# Designing a minibinder against profilin

The target is profilin from Dictyosteliales.

Target sequence: MIERKDKFYKEFLENNLFYATIILNLNGASIAYNKSPQMGEADQIIKGFKNIKKWNTIQLMGEQYNIYIRENNRVYGQNEKHGCIVVKTKKAYIIGVYIKKLELLPRVSYMEKFCKTYEEEDIIKADEKEKFVF

Starting binder: MKTRTFTLPLWSVFENEEEFKKEAEDIAEVFLRAIKRRLKELGEVLEDKDIKFRRKKRKDGTSKVVITFTVEVTDDDEN

This is the structural model for those sequences.
Amino acid sequence: MIERKDKFYKEFLENNLFYATIILNLNGASIAYNKSPQMGEADQIIKGFKNIKKWNTIQLMGEQYNIYIRENNRVYGQNEKHGCIVVKTKKAYIIGVYIKKLELLPRVSYMEKFCKTYEEEDIIKADEKEKFVF
Amino acid sequence: MKTRTFTLPLWSVFENEEEFKKEAEDIAEVFLRAIKRRLKELGEVLEDKDIKFRRKKRKDGTSKVVITFTVEVTDDDEN
């Protein structure tokens, strides 16, 4: 029974702030999502964070976004219809896509809180849980 | 006490001026949060800030905005 992790992801997947929510492990496999990424999008994200200064666009669910703010472990992108927030945590990539005409700051604040809480769940190592025991 | 300057250029497809201004102000707040995180990595604390928007209208109706952040910082002695 996967009670704590599933409940925590459910809050993220069912919030009203984001049109799409995706969590990828650090190898790029989908842990949880309400909209499915396309082939190659996870690898692009992994490579983008390895060379953040040269990372100018990001593709999510087939749409291209221009990155306008980049930090060591997070990027903010937008196009005509949507915005995106992508955060690399110690355990996973946390991705939120929102409708651009909606307010940016509540989405940013939610993502900051969620990712902080996600990293505070740090005692359960993702790699140990992903060893395919069984 | 020292002063640091950060610059953020933005481009927008022209919609109307109020929508663009609101978007730029929201993005400036997001970038200010990024500045604060960077300062913390440097062992510094933000004491004061001044944010200036410089807007240039282009011939095709699009706008370029350059946001300049001038921040006053002190060392974080609680490390």
């Amino acid at each position: 029974m996967i009670e704590r992790k599933d409940k925590f992801y459910k809050e993220f997947l069912e919030n009203n702030l984001f049109y799409a929510t995706i969590i990828l492990n650090l190898n790029g496999a989908s842990i949880a999502y309400n909209k499915s990424p396309q082939m190659g999008e996870a690898d692009q994200i992994i490579k983008g964070f390895k060379n953040i200064k040269k990372w100018n666009t990001i593709q999510l669910m087939g749409e291209q976004y221009n990155i306008y703010i980049r930090e060591n472990n997070r990027v903010y992108g937008q196009n005509e219809k949507h915005g995106c927030i992508v955060v690399k945590t110690k355990k996973a990539y946390i991705i939120g896509v929102y409708i651009k005409k909606l307010e940016l700051l509540p989405r940013v604040s939610y993502m900051e809180k969620f990712c902080k809480t996600y990293e505070e769940e740090d005692i359960i190592k993702a790699d140990e849980k992903e060893k395919f025991v069984f | 006490m020292k002063t640091r300057t950060f610059t953020l250029p933005l481009w927008s497809v022209f919609e109307n001026e109020e929508e663009f201004k609101k978007e730029a102000e929201d993005i400036a707040e997001v970038f200010l949060r990024a500045i604060k995180r960077r300062l913390k990595e440097l062992g510094e604390v933000l004491e004061d800030k001044d944010i200036k928007f410089r807007r240039k209208k282009r011939k095709d109706g699009t706008s370029k905005v350059v946001i300049t952040f001038t921040v006053e910082v002190t060392d974080d002695d609680e490390n």

All structures and outcomes here are computed predictions, not laboratory measurements.

## The binder's helix and its surroundings

Should we adopt K to R at position 21, E to Q at 23, I to V at 27 and E to R at 41? Binder E23 hydrogen-bonds to target Q78 and pairs with K100, I27 rests on target Y68, E41 grazes target N72, and K21 has no lasting contact.

No; predicted binding falls sharply, with no reliable placement on the target. Any of the mutations could be responsible. The starting binder remains the incumbent, the best design so far.

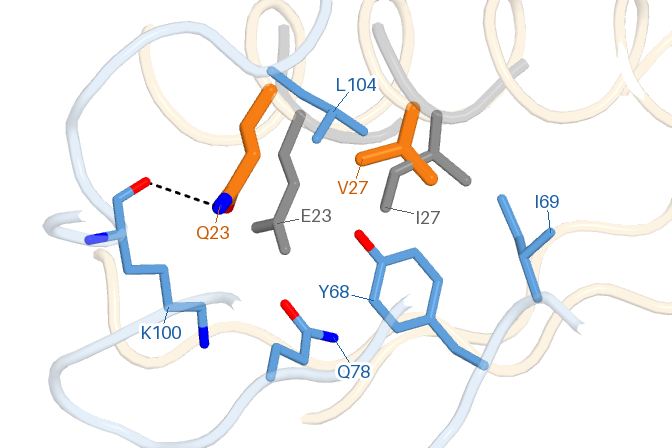
I to V at 27 and E to Q at 23, with old side chains gray, new ones orange, and target residues, including Y68, Q78 and K100, blue. Here and below, any dashes link polar atoms that lie close in one sampled model; the description keeps to bonds found in a majority of the models.

What follows from D to I at position 26, F to Y at 31, R to Y at 33 and A to V at 34? Binder D26 touches target L104 and L105, F31 meets target I69, R33 bonds with target S109 and E112, and A34 lies against target E71.

Modelled binding is badly impaired and the complex becomes uncertain. Remaking so much of the contact face may spoil its fit.

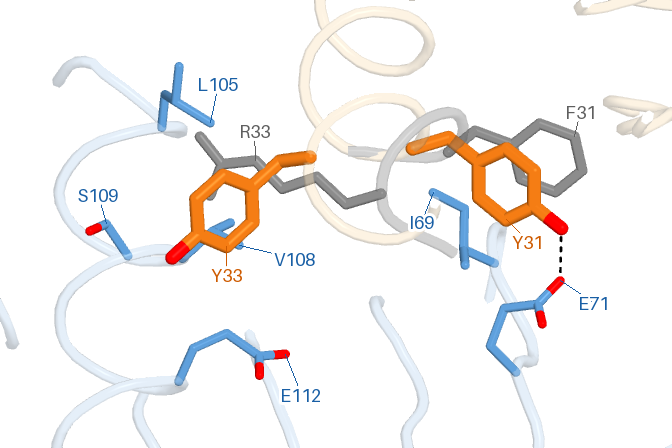
R to Y at 33 and F to Y at 31, near target I69, S109 and E112.

Do F to E at position 14 and T to I at 68 cost any binding? These binder residues, in a loop and a strand respectively, make no consistent contact.

No; predicted binding holds about level, so the incumbent stays. Neither new residue engages the target. Binder E41 gains a hydrogen bond to target N72, while E23 loses its salt bridge to target K100.

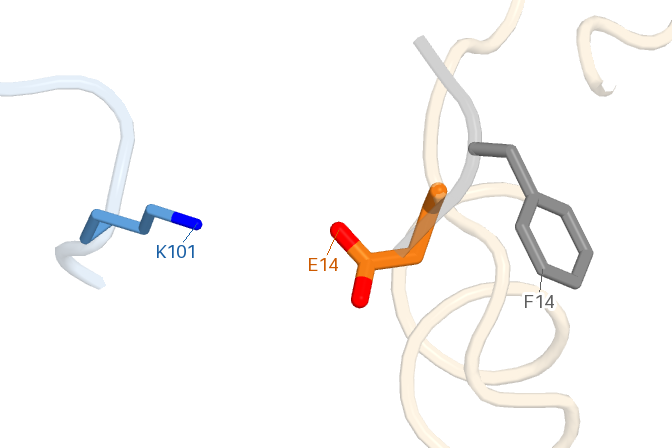
F to E at 14, near target K101.

Is a design with A to R at position 34 and R to K at 37 a stronger binder? Binder A34 touches target E71, while R37 forms salt bridges with target E71 and E112 and lies against the like-charged target R74.

No, it is predicted to be much weaker, without a dependable pose. Arginine at 34 may crowd the site, and lysine may not span both acids as R37 does.

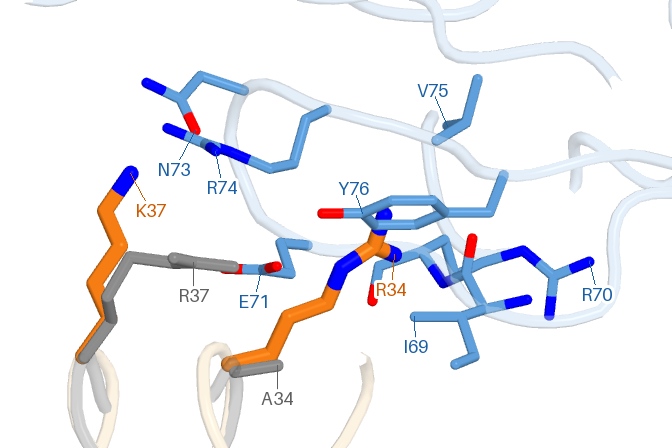
A to R at 34 and R to K at 37, near target E71, R74 and Y76.

## Around target Y68, L104 and L105

How do D to Y at position 26 and I to V at 27 affect binding strength? Binder D26 sits against target L104 and L105, and I27 against target Y68.

Computed strength drops steeply, and the placement is unresolved. Tyrosine may be too bulky here, though its effect is not isolated.

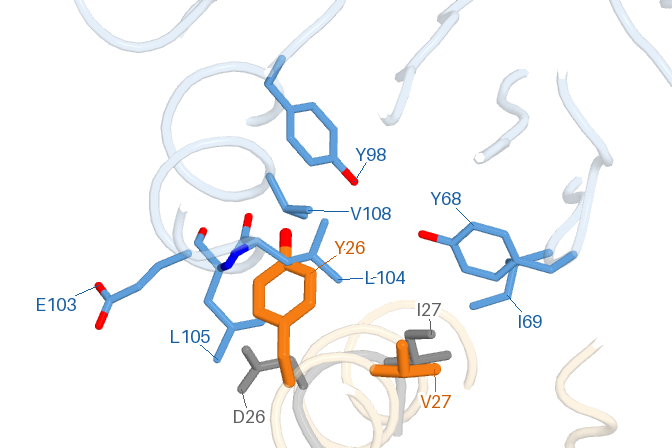
D to Y at 26 and I to V at 27, near target Y68, L104 and L105.

Do D to F at position 26 and R to K at 33 give better affinity? Binder D26 meets those same leucines, while R33 hydrogen-bonds to target S109 and pairs with E112.

No, expected affinity is far poorer, and no clear complex emerges. Nearby leucines apparently do not guarantee room for an aromatic ring, although the lysine could also contribute.

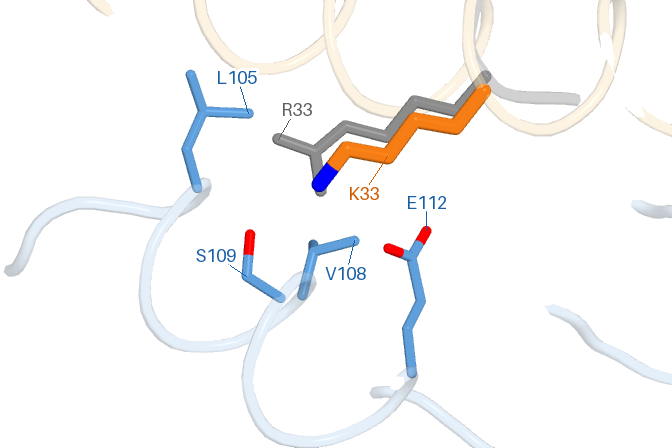
R to K at 33, near target S109 and E112.

Should E to D at position 23, I to L at 27, E to D at 29 and A to D at 34 go forward? Binder E23 contacts target Q78 and K100; the others touch target Y68, L105 and E71, respectively.

No; they severely undermine predicted binding and leave the pose in doubt. One possible cause is repulsion between binder D34 and target E71.

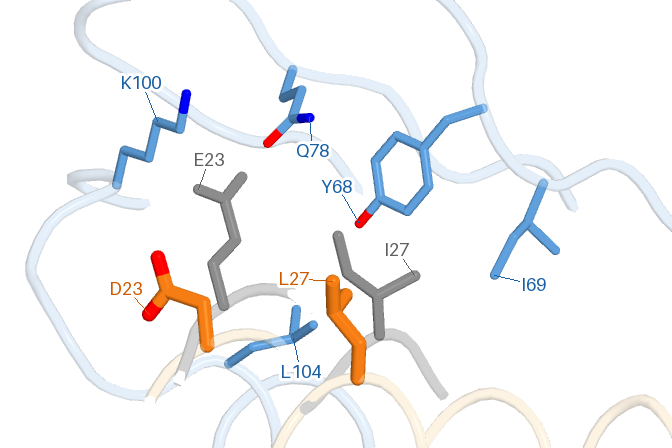
I to L at 27 and E to D at 23, near target Y68, Q78 and K100.

## Around target I69, E71 and Y76

What becomes of binding with L to T at position 8, E to H at 23, F to E at 31 and R to Q at 37? Binder L8, on the first strand, joins F31 against target I69. Binder E23 pairs with target K100, and R37 with target E71 and E112.

It is greatly impaired in the prediction, which yields no trustworthy arrangement. The mutations probably strip hydrophobic cover from I69 while removing charge pairs.

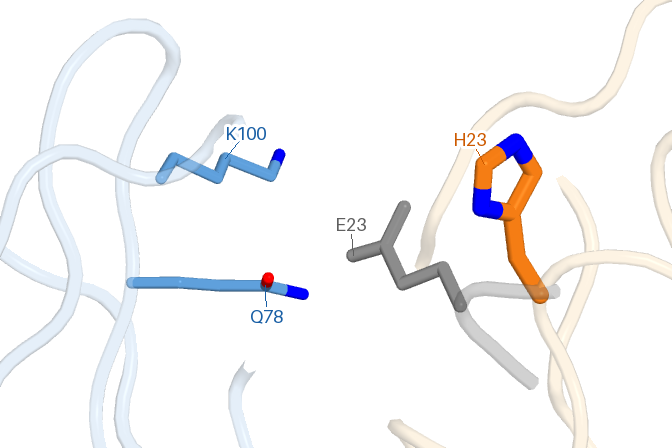
E to H at 23, near target Q78 and K100.

Is there a price for V to A at position 30 and R to W at 37? Binder V30 nestles among target I69, Y76, L104 and V108, and R37 bridges the target's acids.

Yes, a large loss of predicted binding, with no settled pose. Alanine likely underfills the hydrophobic patch, and tryptophan cannot form salt bridges.

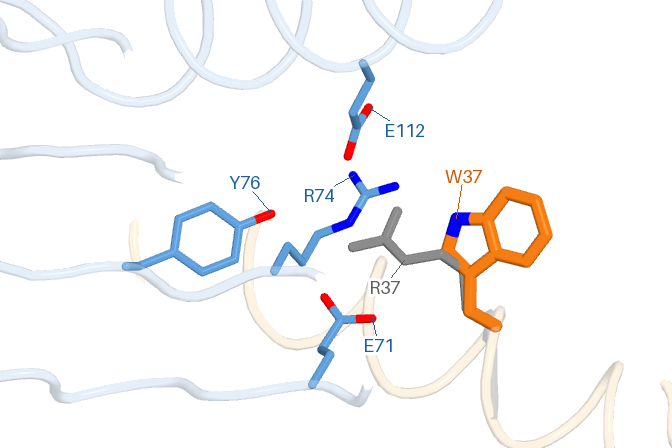
R to W at 37, near target E71, R74 and E112.

Is the design with A to L at position 34 and E to V at 41 stronger than the incumbent? Binder A34 rests on target E71, and E41 only brushes target N72.

No, it is modelled as far weaker and cannot be placed reliably. A branched hydrophobe may fit poorly beside E71, or the lost acid may matter.

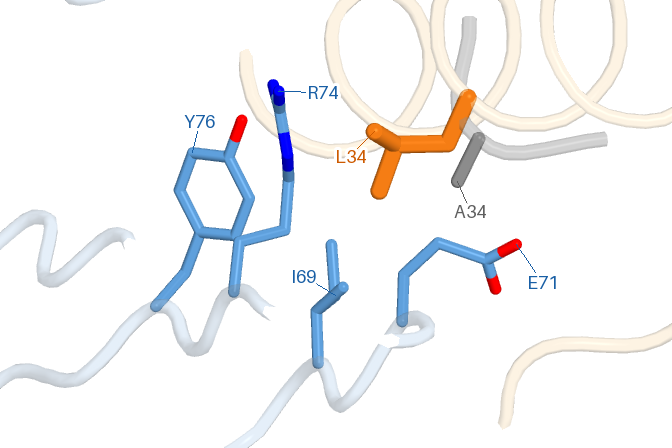
A to L at 34, near target E71, R74 and Y76.

What impact do R to H at position 33 and A to Y at 34 have? Binder R33 engages target S109 and E112, and A34 meets target E71.

Predicted binding strength decreases. Binder H33 scarcely reaches E112, while Y34 lies against target E71, R74 and Y76, hydrogen-bonding to the last. Target E71 now pairs with binder R38 instead of R37, which also leaves target R74. The new contacts seem not to repay those lost.

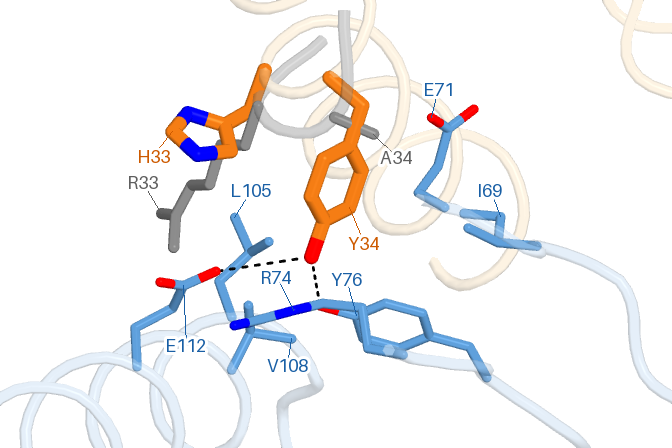
A to Y at 34 and R to H at 33, near target E71, Y76 and E112.

## The binder's first strand, loop and nearby helix

Do L to F at position 10 and E to N at 23 give better affinity? Binder L10, on the first strand, has no stable contact, while E23 bonds with target Q78 and K100.

Yes, predicted affinity improves, and this design becomes the incumbent. Binder F10 only skims target Y68 and Q78, N23 grazes Q78, and D26 gains a hydrogen bond to the backbone of target L104. The salt bridge at 23 appears dispensable, but the light new contacts do not clearly explain the gain.

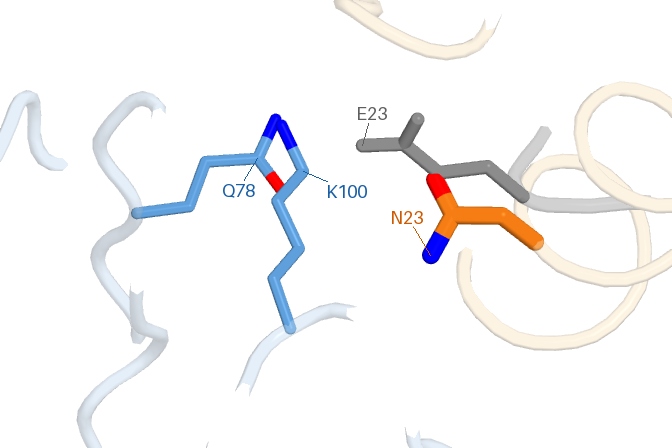
E to N at 23, near target Q78 and K100.

Should we add F to M at position 10 and D to V at 26? Binder F10 lightly touches target Y68 and Q78, while D26 sits on target L104 and L105 and makes that backbone bond.

No; modelled binding suffers heavily and the interface is undefined. Valine's side chain cannot accept a hydrogen bond, which may contribute.

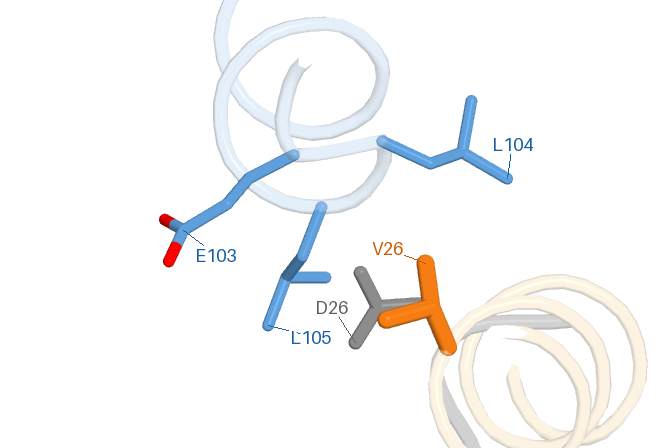
D to V at 26, near target E103, L104 and L105.

How does binding fare with L to M at position 8, F to Y at 10, K to N at 22 and I to L at 27? In the incumbent, L8 meets target I69, F10 skims target Y68 and Q78, K22 touches target E103, and I27 rests on Y68.

Predicted binding is severely impaired, with no convincing pose. Modest shape changes may add up, but no single cause stands out.

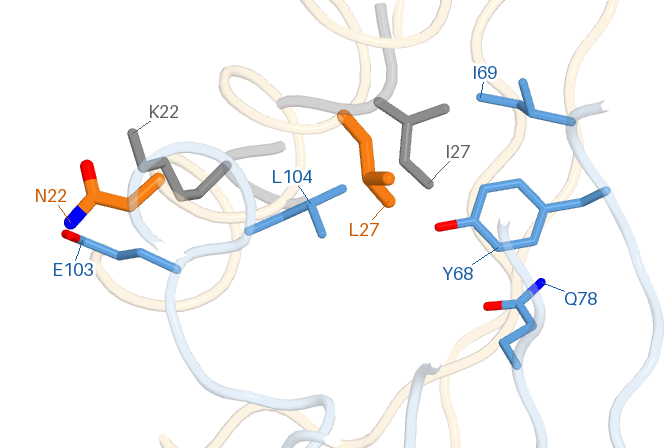
I to L at 27 and K to N at 22, near target Y68 and E103.

Do V to K at position 13, F to W at 14, I to V at 27 and R to M at 33 cost anything? In the incumbent's loop, V13 touches target E80 and K100, and F14 touches target K100 and K101. Binder I27 meets target Y68, and R33 bonds with target S109 and E112.

No, the design gains predicted binding and becomes the incumbent. The backbone of binder K13 hydrogen-bonds to K100, W14 lies against both target lysines, and binder E15 gains a salt bridge to K101. Binder V27 keeps Y68 and M33 settles on target V108, though F31 leaves target I69. Better loop anchoring and hydrophobic contact at 33 may both help.

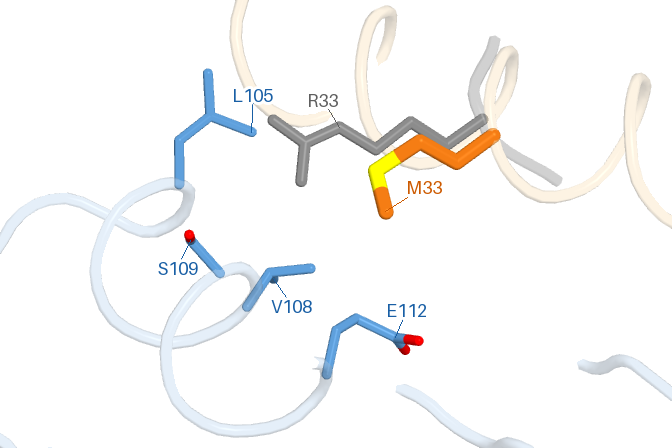
R to M at 33, near target V108, S109 and E112.

## Around target K101, E71 and E112

Do W to V at position 14 and R to Q at 37 make a stronger binder? Binder W14 covers target K100 and K101, and R37 pairs with target E71 and E112.

No, it is predicted to be much weaker, with an uncertain position. Valine offers less surface and glutamine no charge, so both patches probably loosen.

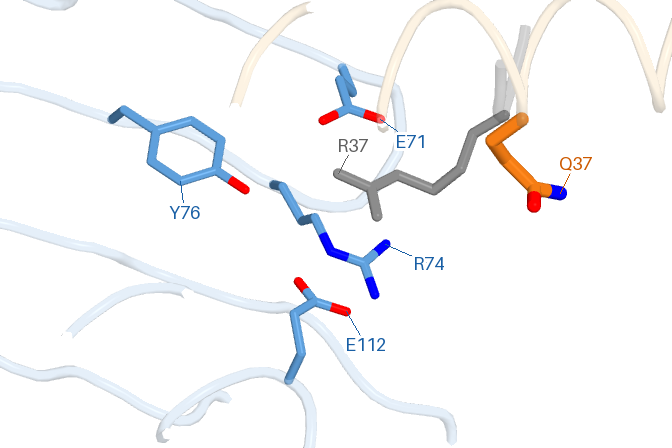
R to Q at 37, near target E71, R74 and E112.

What do D to E at position 26 and R to L at 37 do to binding strength? Binder D26 touches target L104 and L105, and R37 spans the target's acids.

Computed strength plunges, leaving no credible complex. Leucine forfeits the salt bridges, and glutamate may be too long at 26.

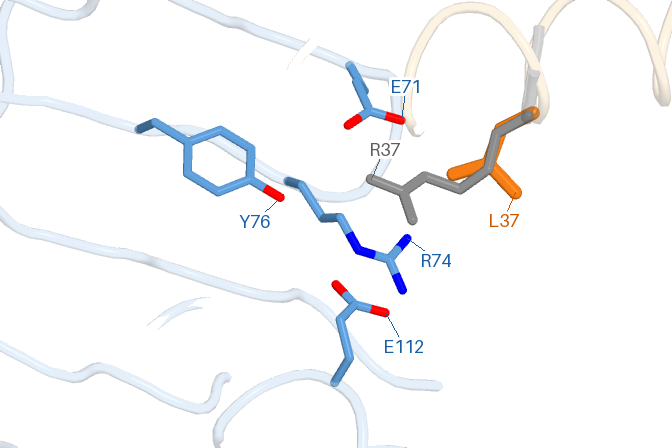
R to L at 37, near target E71, R74 and E112.

Does affinity improve with L to F at position 8, E to V at 15, R to E at 37 and E to Q at 41? Binder L8 meets target I69, E15 pairs with target K101, R37 pairs with target E71 and E112, and E41 grazes target N72.

No, expected affinity is far poorer and the pose unreliable. Binder E37 likely repels the target's acids, while V15 cannot pair with K101.

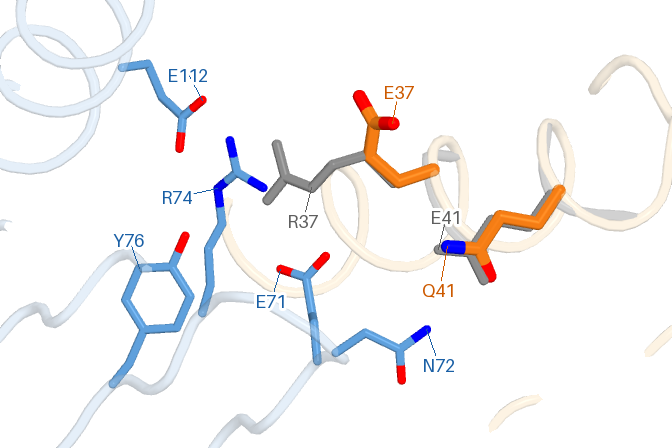
R to E at 37 and E to Q at 41, near target E71, N72 and E112.

Should we take up W to N at position 11, K to W at 13, E to S at 15 and A to Y at 34? The backbones of binder W11 and K13 bond to target Q78 and K100, respectively. Binder E15 pairs with target K101, and A34 touches target E71.

No; predicted binding declines. Binder N11 grazes target N66 and Q78, W13 lies on target N66, Q78, N79 and E80, and S15 disengages. Binder Y34 contacts target I69, E71, R74 and Y76 and hydrogen-bonds to Y76 and E112, while binder F31 regains I69. However, binder M33 leaves target V108, and R37 again loses R74 and cedes E71 to binder R38. The repetition suggests that tyrosine displaces R37.

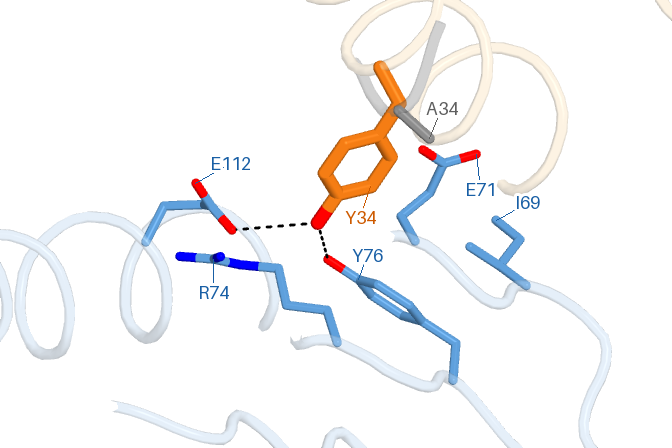
A to Y at 34, near target E71, R74, Y76 and E112.

## The whole interface

The best design, predicted to bind far better than the start, carries L to F at position 10, V to K at 13, F to W at 14, E to N at 23, I to V at 27 and R to M at 33.

Final binder: MKTRTFTLPFWSKWENEEEFKKNAEDVAEVFLMAIKRRLKELGEVLEDKDIKFRRKKRKDGTSKVVITFTVEVTDDDEN

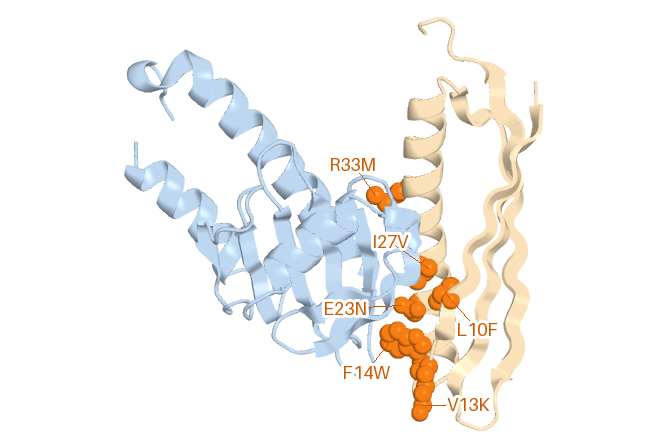
The final complex, with the target pale blue, the binder pale orange and side chains that differ from the start as orange spheres.

Because mutations always came in groups, preferences at single positions are inferences. The predictions favor a hydrophobic centre: binder V30 among target I69, Y76, L104 and V108, flanked by L8 on I69, V27 on target Y68 and M33 on V108. They also favor backbone bonds from binder positions 11 and 13 to target Q78 and K100, with an aromatic at 14 and an acid at 15 beside target K101. Positions 23 and 33 can do without charge.

On the helix, the predictions favor keeping a short aspartate at 26 against target L104 and L105, a small alanine at 34, and arginine at 37 between target E71 and E112. Every design that replaces one of these fares worse, so they argue against hydrophobic or longer side chains at 26, anything larger at 34, and even lysine at 37.